# Reading a nanobody interface with arsenate reductase

The target is an arsenate reductase from Bacteroidota. Its site consists of helices and adjoining loops, where charged side chains lie among hydrophobic ones.

Target sequence: MGKTELITIYHNQSCSKSCNALEVLKQSGKTYEVVEYLADVPTIEDLKTIVAKLKCKPHELIRTNEKVYIAQFKGKDLTDEEWIVAMHENPILIQRPILITRDKGIIARTPEALDNFQKS

Starting nanobody sequence: EVQLLESGGGEVQPGGSLRLSCAASGFPISNYTNSWYRQAPGKQREWVSTIFVKGITAYAESVKGRFTISRDNAKNTLYLQMSSLRAEDTAVYYCATLPYYHDSGYYYNKKYWGQGTLVTVKP

Predicted starting complex, target first:
């Protein structure tokens, strides 16, 4: 069963990069599931798993151009755990798309990132 | 054991004020992120406000400027001061907190909820 690895995509249909990544997955023949994270908000535990698989700090996942970020979070000294709470409570803050497997993850915003993810 | 107990709900006229309290036991509230949520009849539970460990606060757009979250560390109590209340603020209000412990080099949490306190803003 090493051939059938589930890929989870955290998707926003209003984002062209997210739509492009989903289309690549549809054509790949790989098993995948779609989470529309603005409607089905990731749990705190989900976000901790995502950050661990991305091998990044939680604040690196934050979309800093959002009005809520600029108004309420910009320049604030939150801990890693607190940034995860902020994203759970304000899911618009979450960078997308995110592709997650059992042991790794990427933010698939470029063709190069997506190509590298598929080669491993 | 972790417990959260809300109080201070009741009936109020439009434009009125209430202060909700959430008494915490089993952990020091000052060391954790604390939030208020609410659930109106027939609606999903929605986030209202959060106070972070260092005192940074955040508010849902619908309540910003009217509600103030705070805490009293000596009483181990979280507060929500509500003013300029409107009919759409009618809901059961819940406090929530994320007691934290570290076991293996990964951080993990369990969110704890109170039982809720009803706020009714009369038409």

Every structure and binding outcome here is a computational prediction, not an observation. Numbering runs sequentially along each chain, without an antibody scheme. Each step changes the parent, meaning the best design so far.

## S35R+N109L

Is the S35R+N109L variant predicted to bind more tightly than the starting design?

Result: No; predicted binding is far weaker, and the parent stays. In CDR1, Ser35 hydrogen-bonds to target Glu89, as do binder Tyr37, Trp47 and Thr50. Asn109 in CDR3 has no steady contact. The variant cannot be placed reliably. Despite its complementary charge, arginine may overcrowd the cluster around Glu89, though the two changes are not separated.

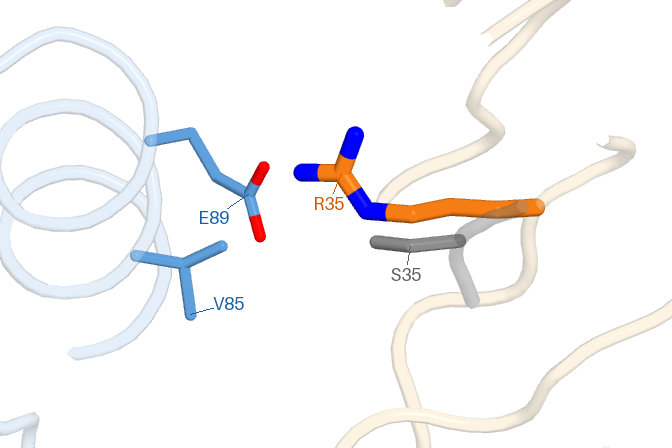
S35R beside target Val85 and Glu89, with the old side chain gray, the new one orange and target residues blue. Here and below, any dashes link polar atoms that lie close in one sampled model; the text follows the consensus of the predictions, so the two can differ.

## F52L+Y108G

Does the F52L+Y108G variant bind less well than the parent in the prediction?

Result: Yes, it is predicted to bind far less well and is dropped. Phe52 in CDR2 lies against target Phe73, Leu78, Glu82 and Val85, while Tyr108 in CDR3 makes no lasting contact. No dependable complex emerges. Leucine may cover that patch poorly, or glycine may loosen CDR3.

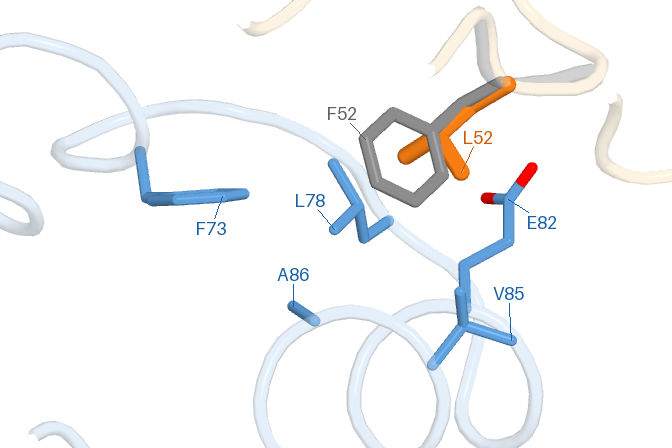
F52L laid onto the parent's pose, near target Phe73, Leu78, Glu82 and Val85.

## K54A+Y100S+Y107H

Does K54A+Y100S+Y107H bring about stronger predicted binding?

Result: Yes, stronger binding is predicted, and all three changes carry forward. In CDR2, Ala54 gives up a salt bridge to target Asp77 and only grazes Glu82. In CDR3, Ser100 brushes target Glu81, where tyrosine packed, and His107 loses a faint contact with target Lys48. Binder Tyr37 also loses its hydrogen bond to Glu89. These losses do not explain the gain.

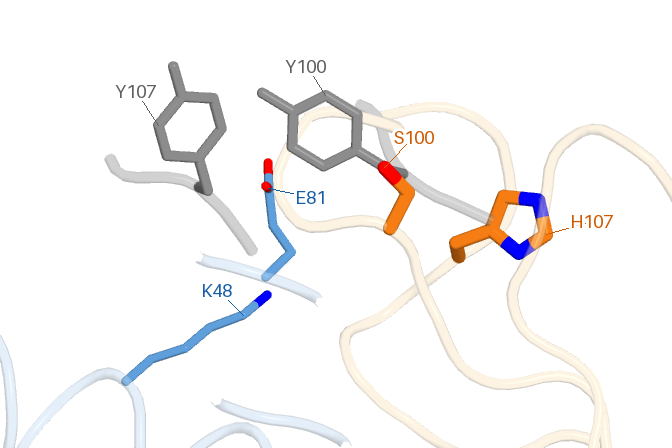
Y100S and Y107H with target Lys48 and Glu81.

## K111I

What is your best estimate: does K111I strengthen, weaken or preserve binding?

Result: It weakens binding greatly, by the computed estimate, so the parent stands. Lys111 in CDR3 hydrogen-bonds to target His88, which an isoleucine side chain cannot do. That loss may matter in this parent, but the variant's placement is too uncertain to tell.

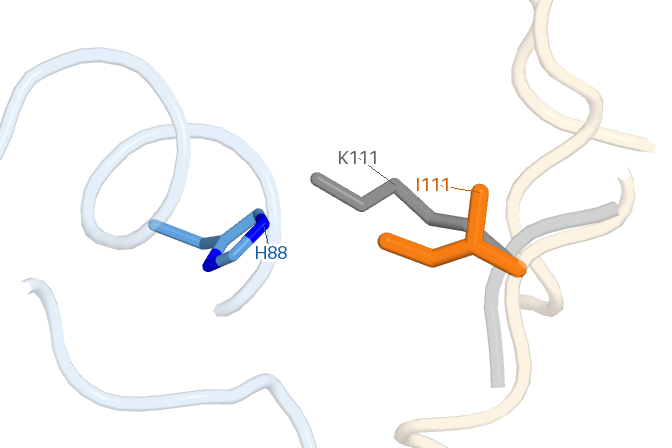
K111I laid onto the parent's pose, beside target His88.

## S100A

Is S100A tolerated without loss of predicted affinity?

Result: No, much predicted affinity is lost, and serine stays. Ser100 in CDR3 only skims target Glu81, yet the alanine variant finds no convincing fit. So slight a contact explains little; perhaps the hydroxyl helps shape the loop.

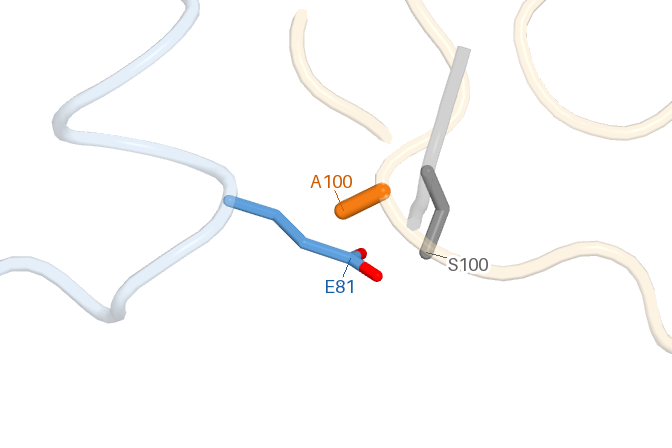
S100A beside target Glu81.

## T33I

Is the T33I variant expected to bind more tightly than the parent?

Result: Yes, it is predicted to bind more tightly and becomes the parent. Thr33 in CDR1 hardly reaches target Glu82 and Val85, whereas Ile33 rests against both, although binder Phe52 loses contact with Val85. The larger, nonpolar side chain probably suits the valine and the carbon stem of the glutamate.

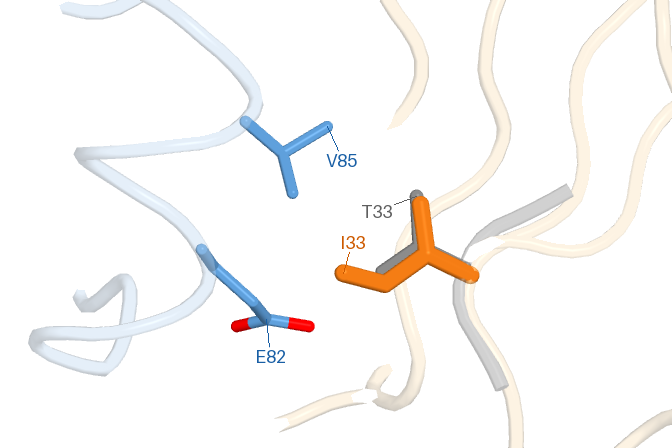
T33I with target Glu82 and Val85.

## I33R

Should we expect the I33R variant to bind less well than the parent?

Result: Yes, far less well in the prediction, so Ile33 remains. Its packing against target Glu82 and Val85 gives way to an unresolved interface. Arginine could in principle pair with the glutamate, but is probably too long and polar for this space.

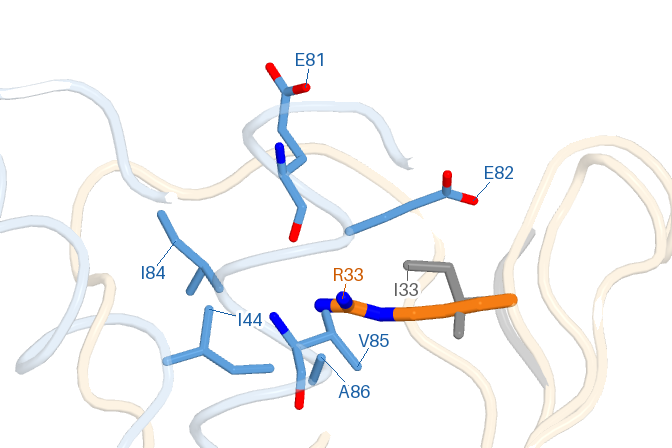
I33R laid onto the parent's pose, among target residues including Glu81, Glu82 and Val85.

## H107Y+K111I

Does H107Y+K111I produce stronger modelled binding than the parent's?

Result: Yes, modelled binding is stronger, and both changes are kept. In CDR3, Ile111 trades the hydrogen bond to target His88 for hydrophobic contact with target Ile44. Neither histidine nor tyrosine at binder position 107 holds a steady contact. Binder Tyr37 regains its bond to target Glu89, and binder Val53 settles against Glu82.

K111I alone fared badly earlier, so its effect apparently depends on context. Tyr107, Ile33 or both may help accommodate it.

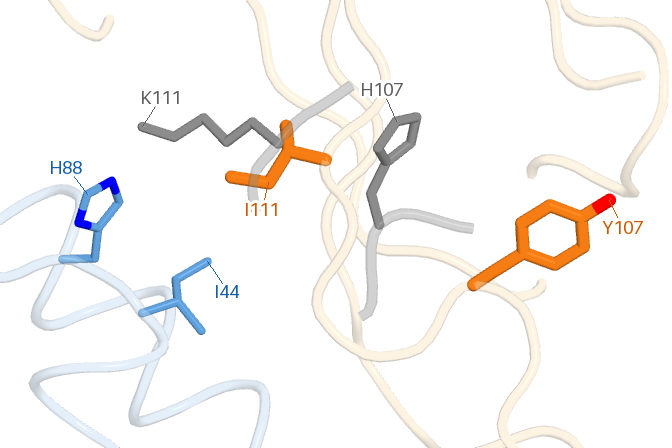
H107Y+K111I with target Ile44 and His88.

## A54K

Would you estimate that A54K strengthens, weakens or preserves binding?

Result: It strengthens binding, by this prediction, and joins the parent. Ala54 in CDR2 has no steady partner, while lysine restores the salt bridge to target Asp77. That charge pair probably supplies the gain, suggesting that the earlier triple change succeeded despite K54A.

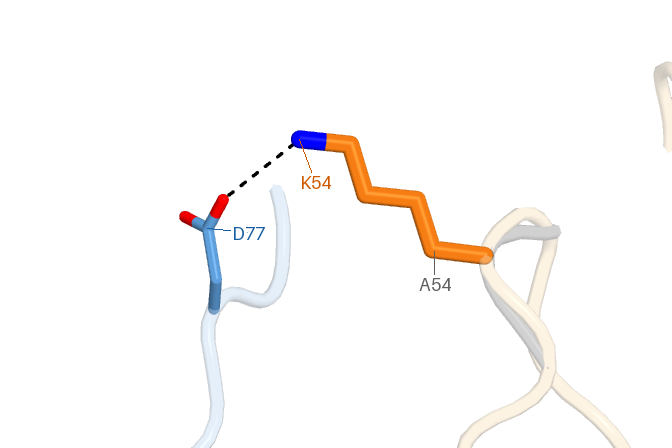
A54K beside target Asp77.

## L98F

Can the parent accept L98F without losing predicted affinity?

Result: Yes, predicted affinity is about unchanged, though the parent keeps leucine. Leu98 in CDR3 contacts target Val85; phenylalanine also reaches Ile44, His88 and Glu89. However, binder Pro99 and Ile111 both lose their hold on Ile44, so the new packing may simply replace the old.

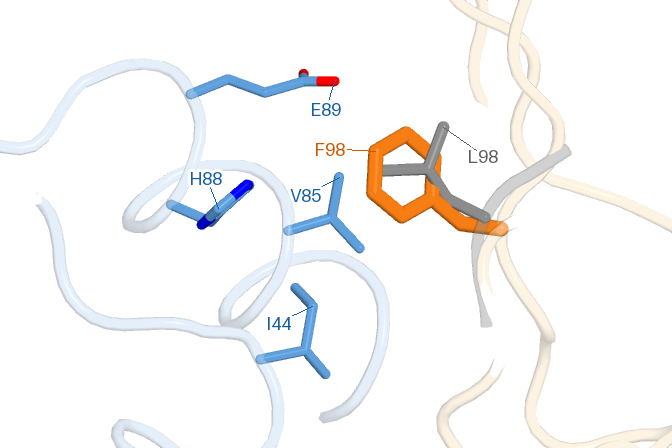
L98F with target Ile44, Val85, His88 and Glu89.

## T50D

Does the T50D variant bind more tightly than the parent in the model?

Result: No; modelled binding is far weaker, and threonine is retained. Thr50 in CDR2 hydrogen-bonds to target Glu89. With aspartate, the nanobody sits differently, and Asp50 forms a salt bridge with target Lys76. Repulsion from Glu89 plausibly drives the shift, and one new charge pair need not repay a rearranged interface.

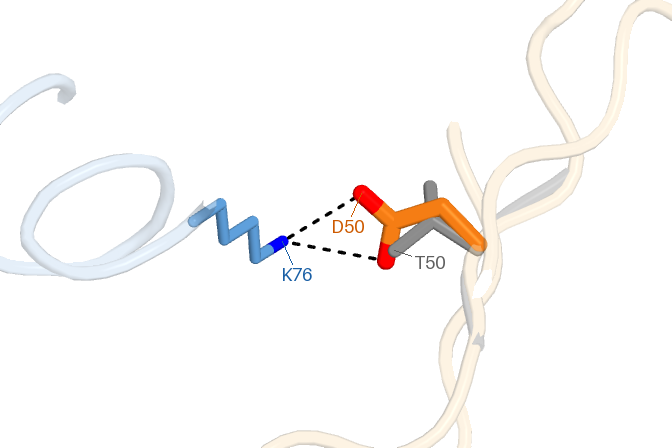
T50D near target Lys76, with the parent laid onto the new pose.

## I56F+A58V

Is the I56F+A58V variant predicted to bind less well than the parent?

Result: No, about as well by prediction, and neither change is adopted. In CDR2, Phe56 keeps isoleucine's contacts with target Lys76 and Leu78 and adds Asp77. Val58 keeps alanine's contact with target Phe73 and adds Gln72. Binder Asn109 also meets target Glu45. This edge seems to have room for bulk without rewarding it.

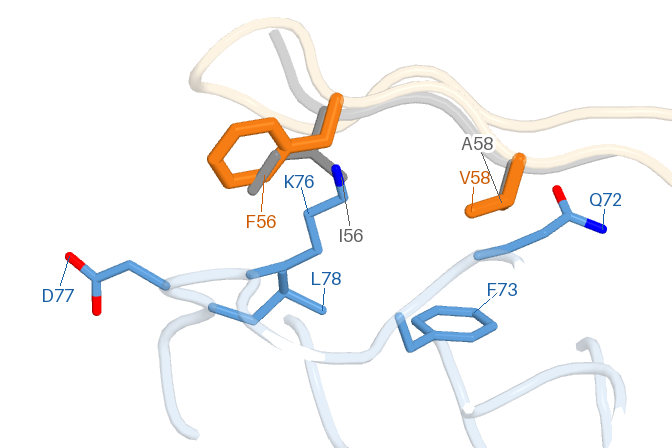
I56F+A58V with target Gln72, Phe73, Lys76, Asp77 and Leu78.

## L98R

Does L98R bring about stronger computed binding?

Result: No; computed binding roughly matches that of the parent, which stays. Arg98 in CDR3 still leans on target Val85, presumably through its carbon stem, while binder Pro99 and Ile111 again part from target Ile44. The position appears to accept quite different large side chains.

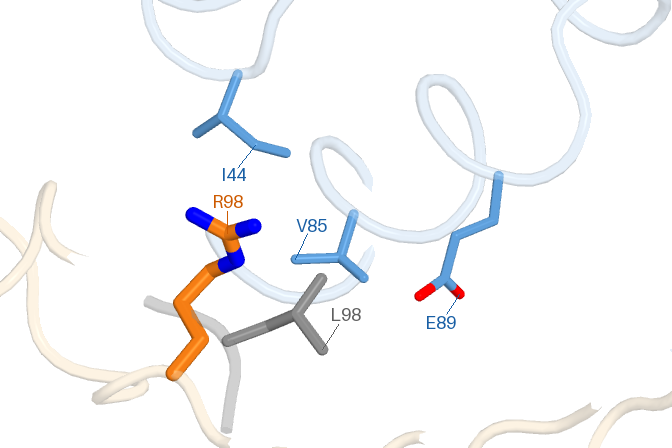
L98R with target Ile44, Val85 and Glu89.

## F52M

What would you predict for F52M: is binding strengthened, weakened or preserved?

Result: Greatly weakened, by this prediction, so Phe52 remains in CDR2. Methionine keeps contact with target Glu82 but leaves Phe73 and Leu78 for Val85 and Ala86. Binder Lys54 loses its salt bridge, and binder Val53 and Pro99 lose their packing. The rigid ring may seat the interface in a way that a flexible chain cannot.

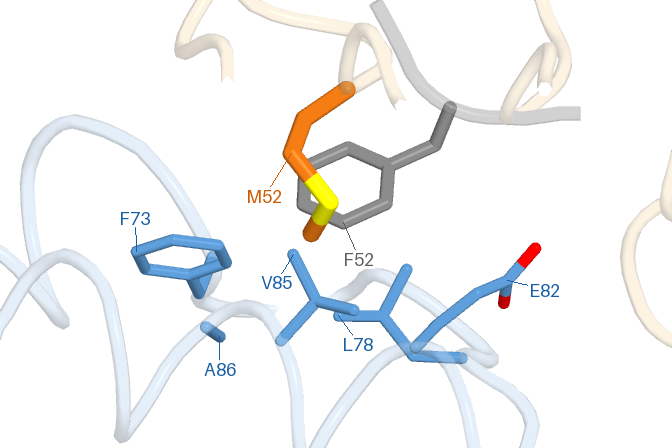
F52M with target Phe73, Leu78, Glu82, Val85 and Ala86.

## F52K+K54R+I56Q

Is F52K+K54R+I56Q tolerated without loss of modelled affinity?

Result: No, modelled affinity falls sharply, and the variant is set aside. It has no trustworthy placement. In the parent's CDR2, Phe52 and Ile56 both cover target Leu78, and Lys54 pairs with target Asp77. Arginine preserves that charge, so the polar replacements at 52 and 56 are likelier causes, though none is isolated.

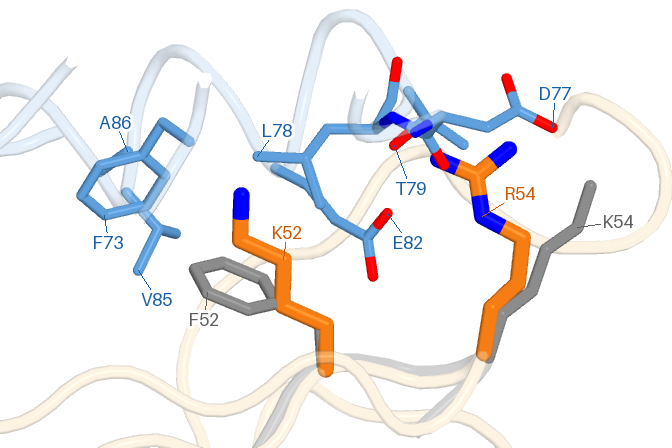
F52K and K54R laid onto the parent's pose, near target Phe73, Asp77, Leu78 and Glu82.

## K54F

Is the K54F variant predicted to bind more tightly than the parent?

Result: No; predicted binding is far weaker, and lysine stays. Phenylalanine removes CDR2's salt bridge to target Asp77, and no clear binding arrangement emerges. Earlier parents managed with alanine here, so the ring's bulk probably adds a penalty beyond the lost charge.

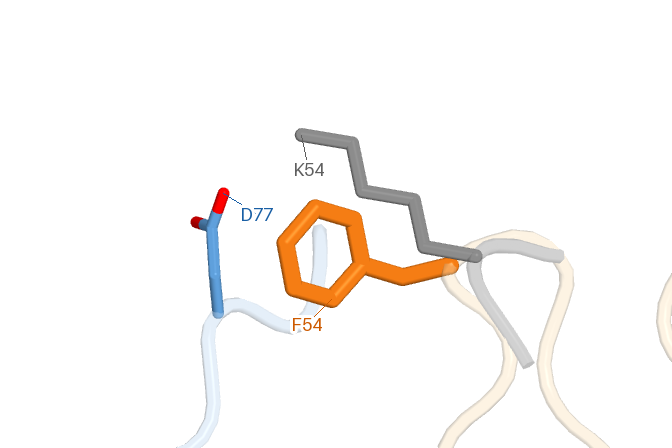
K54F laid onto the parent's pose, beside target Asp77.

## What this target wants

The best design is the parent formed at the A54K step, predicted to bind far better than the start, with a confidently modelled interface. Positions 54 and 107 have reverted, leaving T33I+Y100S+K111I.

Final sequence: EVQLLESGGGEVQPGGSLRLSCAASGFPISNYINSWYRQAPGKQREWVSTIFVKGITAYAESVKGRFTISRDNAKNTLYLQMSSLRAEDTAVYYCATLPSYHDSGYYYNKIYWGQGTLVTVKP

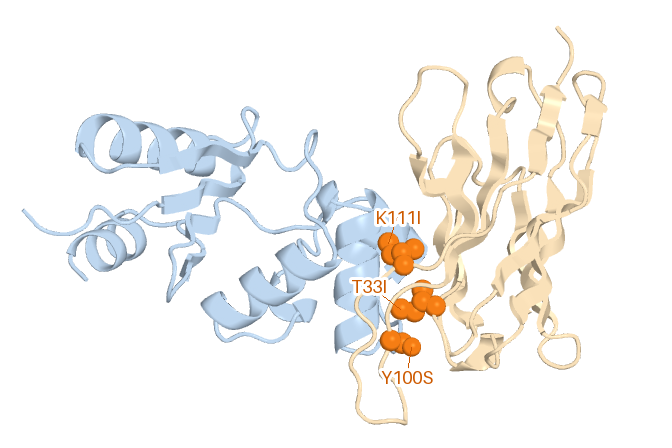
The final complex, with the target pale blue, the binder pale orange and the side chains changed from the start as orange spheres.

The predictions favor neutral hydrogen-bond donors around target Glu89, supplied by binder Ser35, Tyr37, Trp47 and Thr50. They favor an aromatic ring at binder position 52 over target Phe73 and Leu78, lysine at 54 facing target Asp77, and isoleucine at 33 against target Glu82 and Val85. In CDR3, serine is preferred to alanine at 100, and Ile111 suits target Ile44 when binder Ile33 and Tyr107 are present.

Extra bulk at binder positions 56, 58 and 98 brings no predicted gain. The predictions argue against arginine at 33, aspartate at 50, methionine at 52 and phenylalanine at 54. Less directly, they also caution against arginine at 35 and leucine or lysine at 52.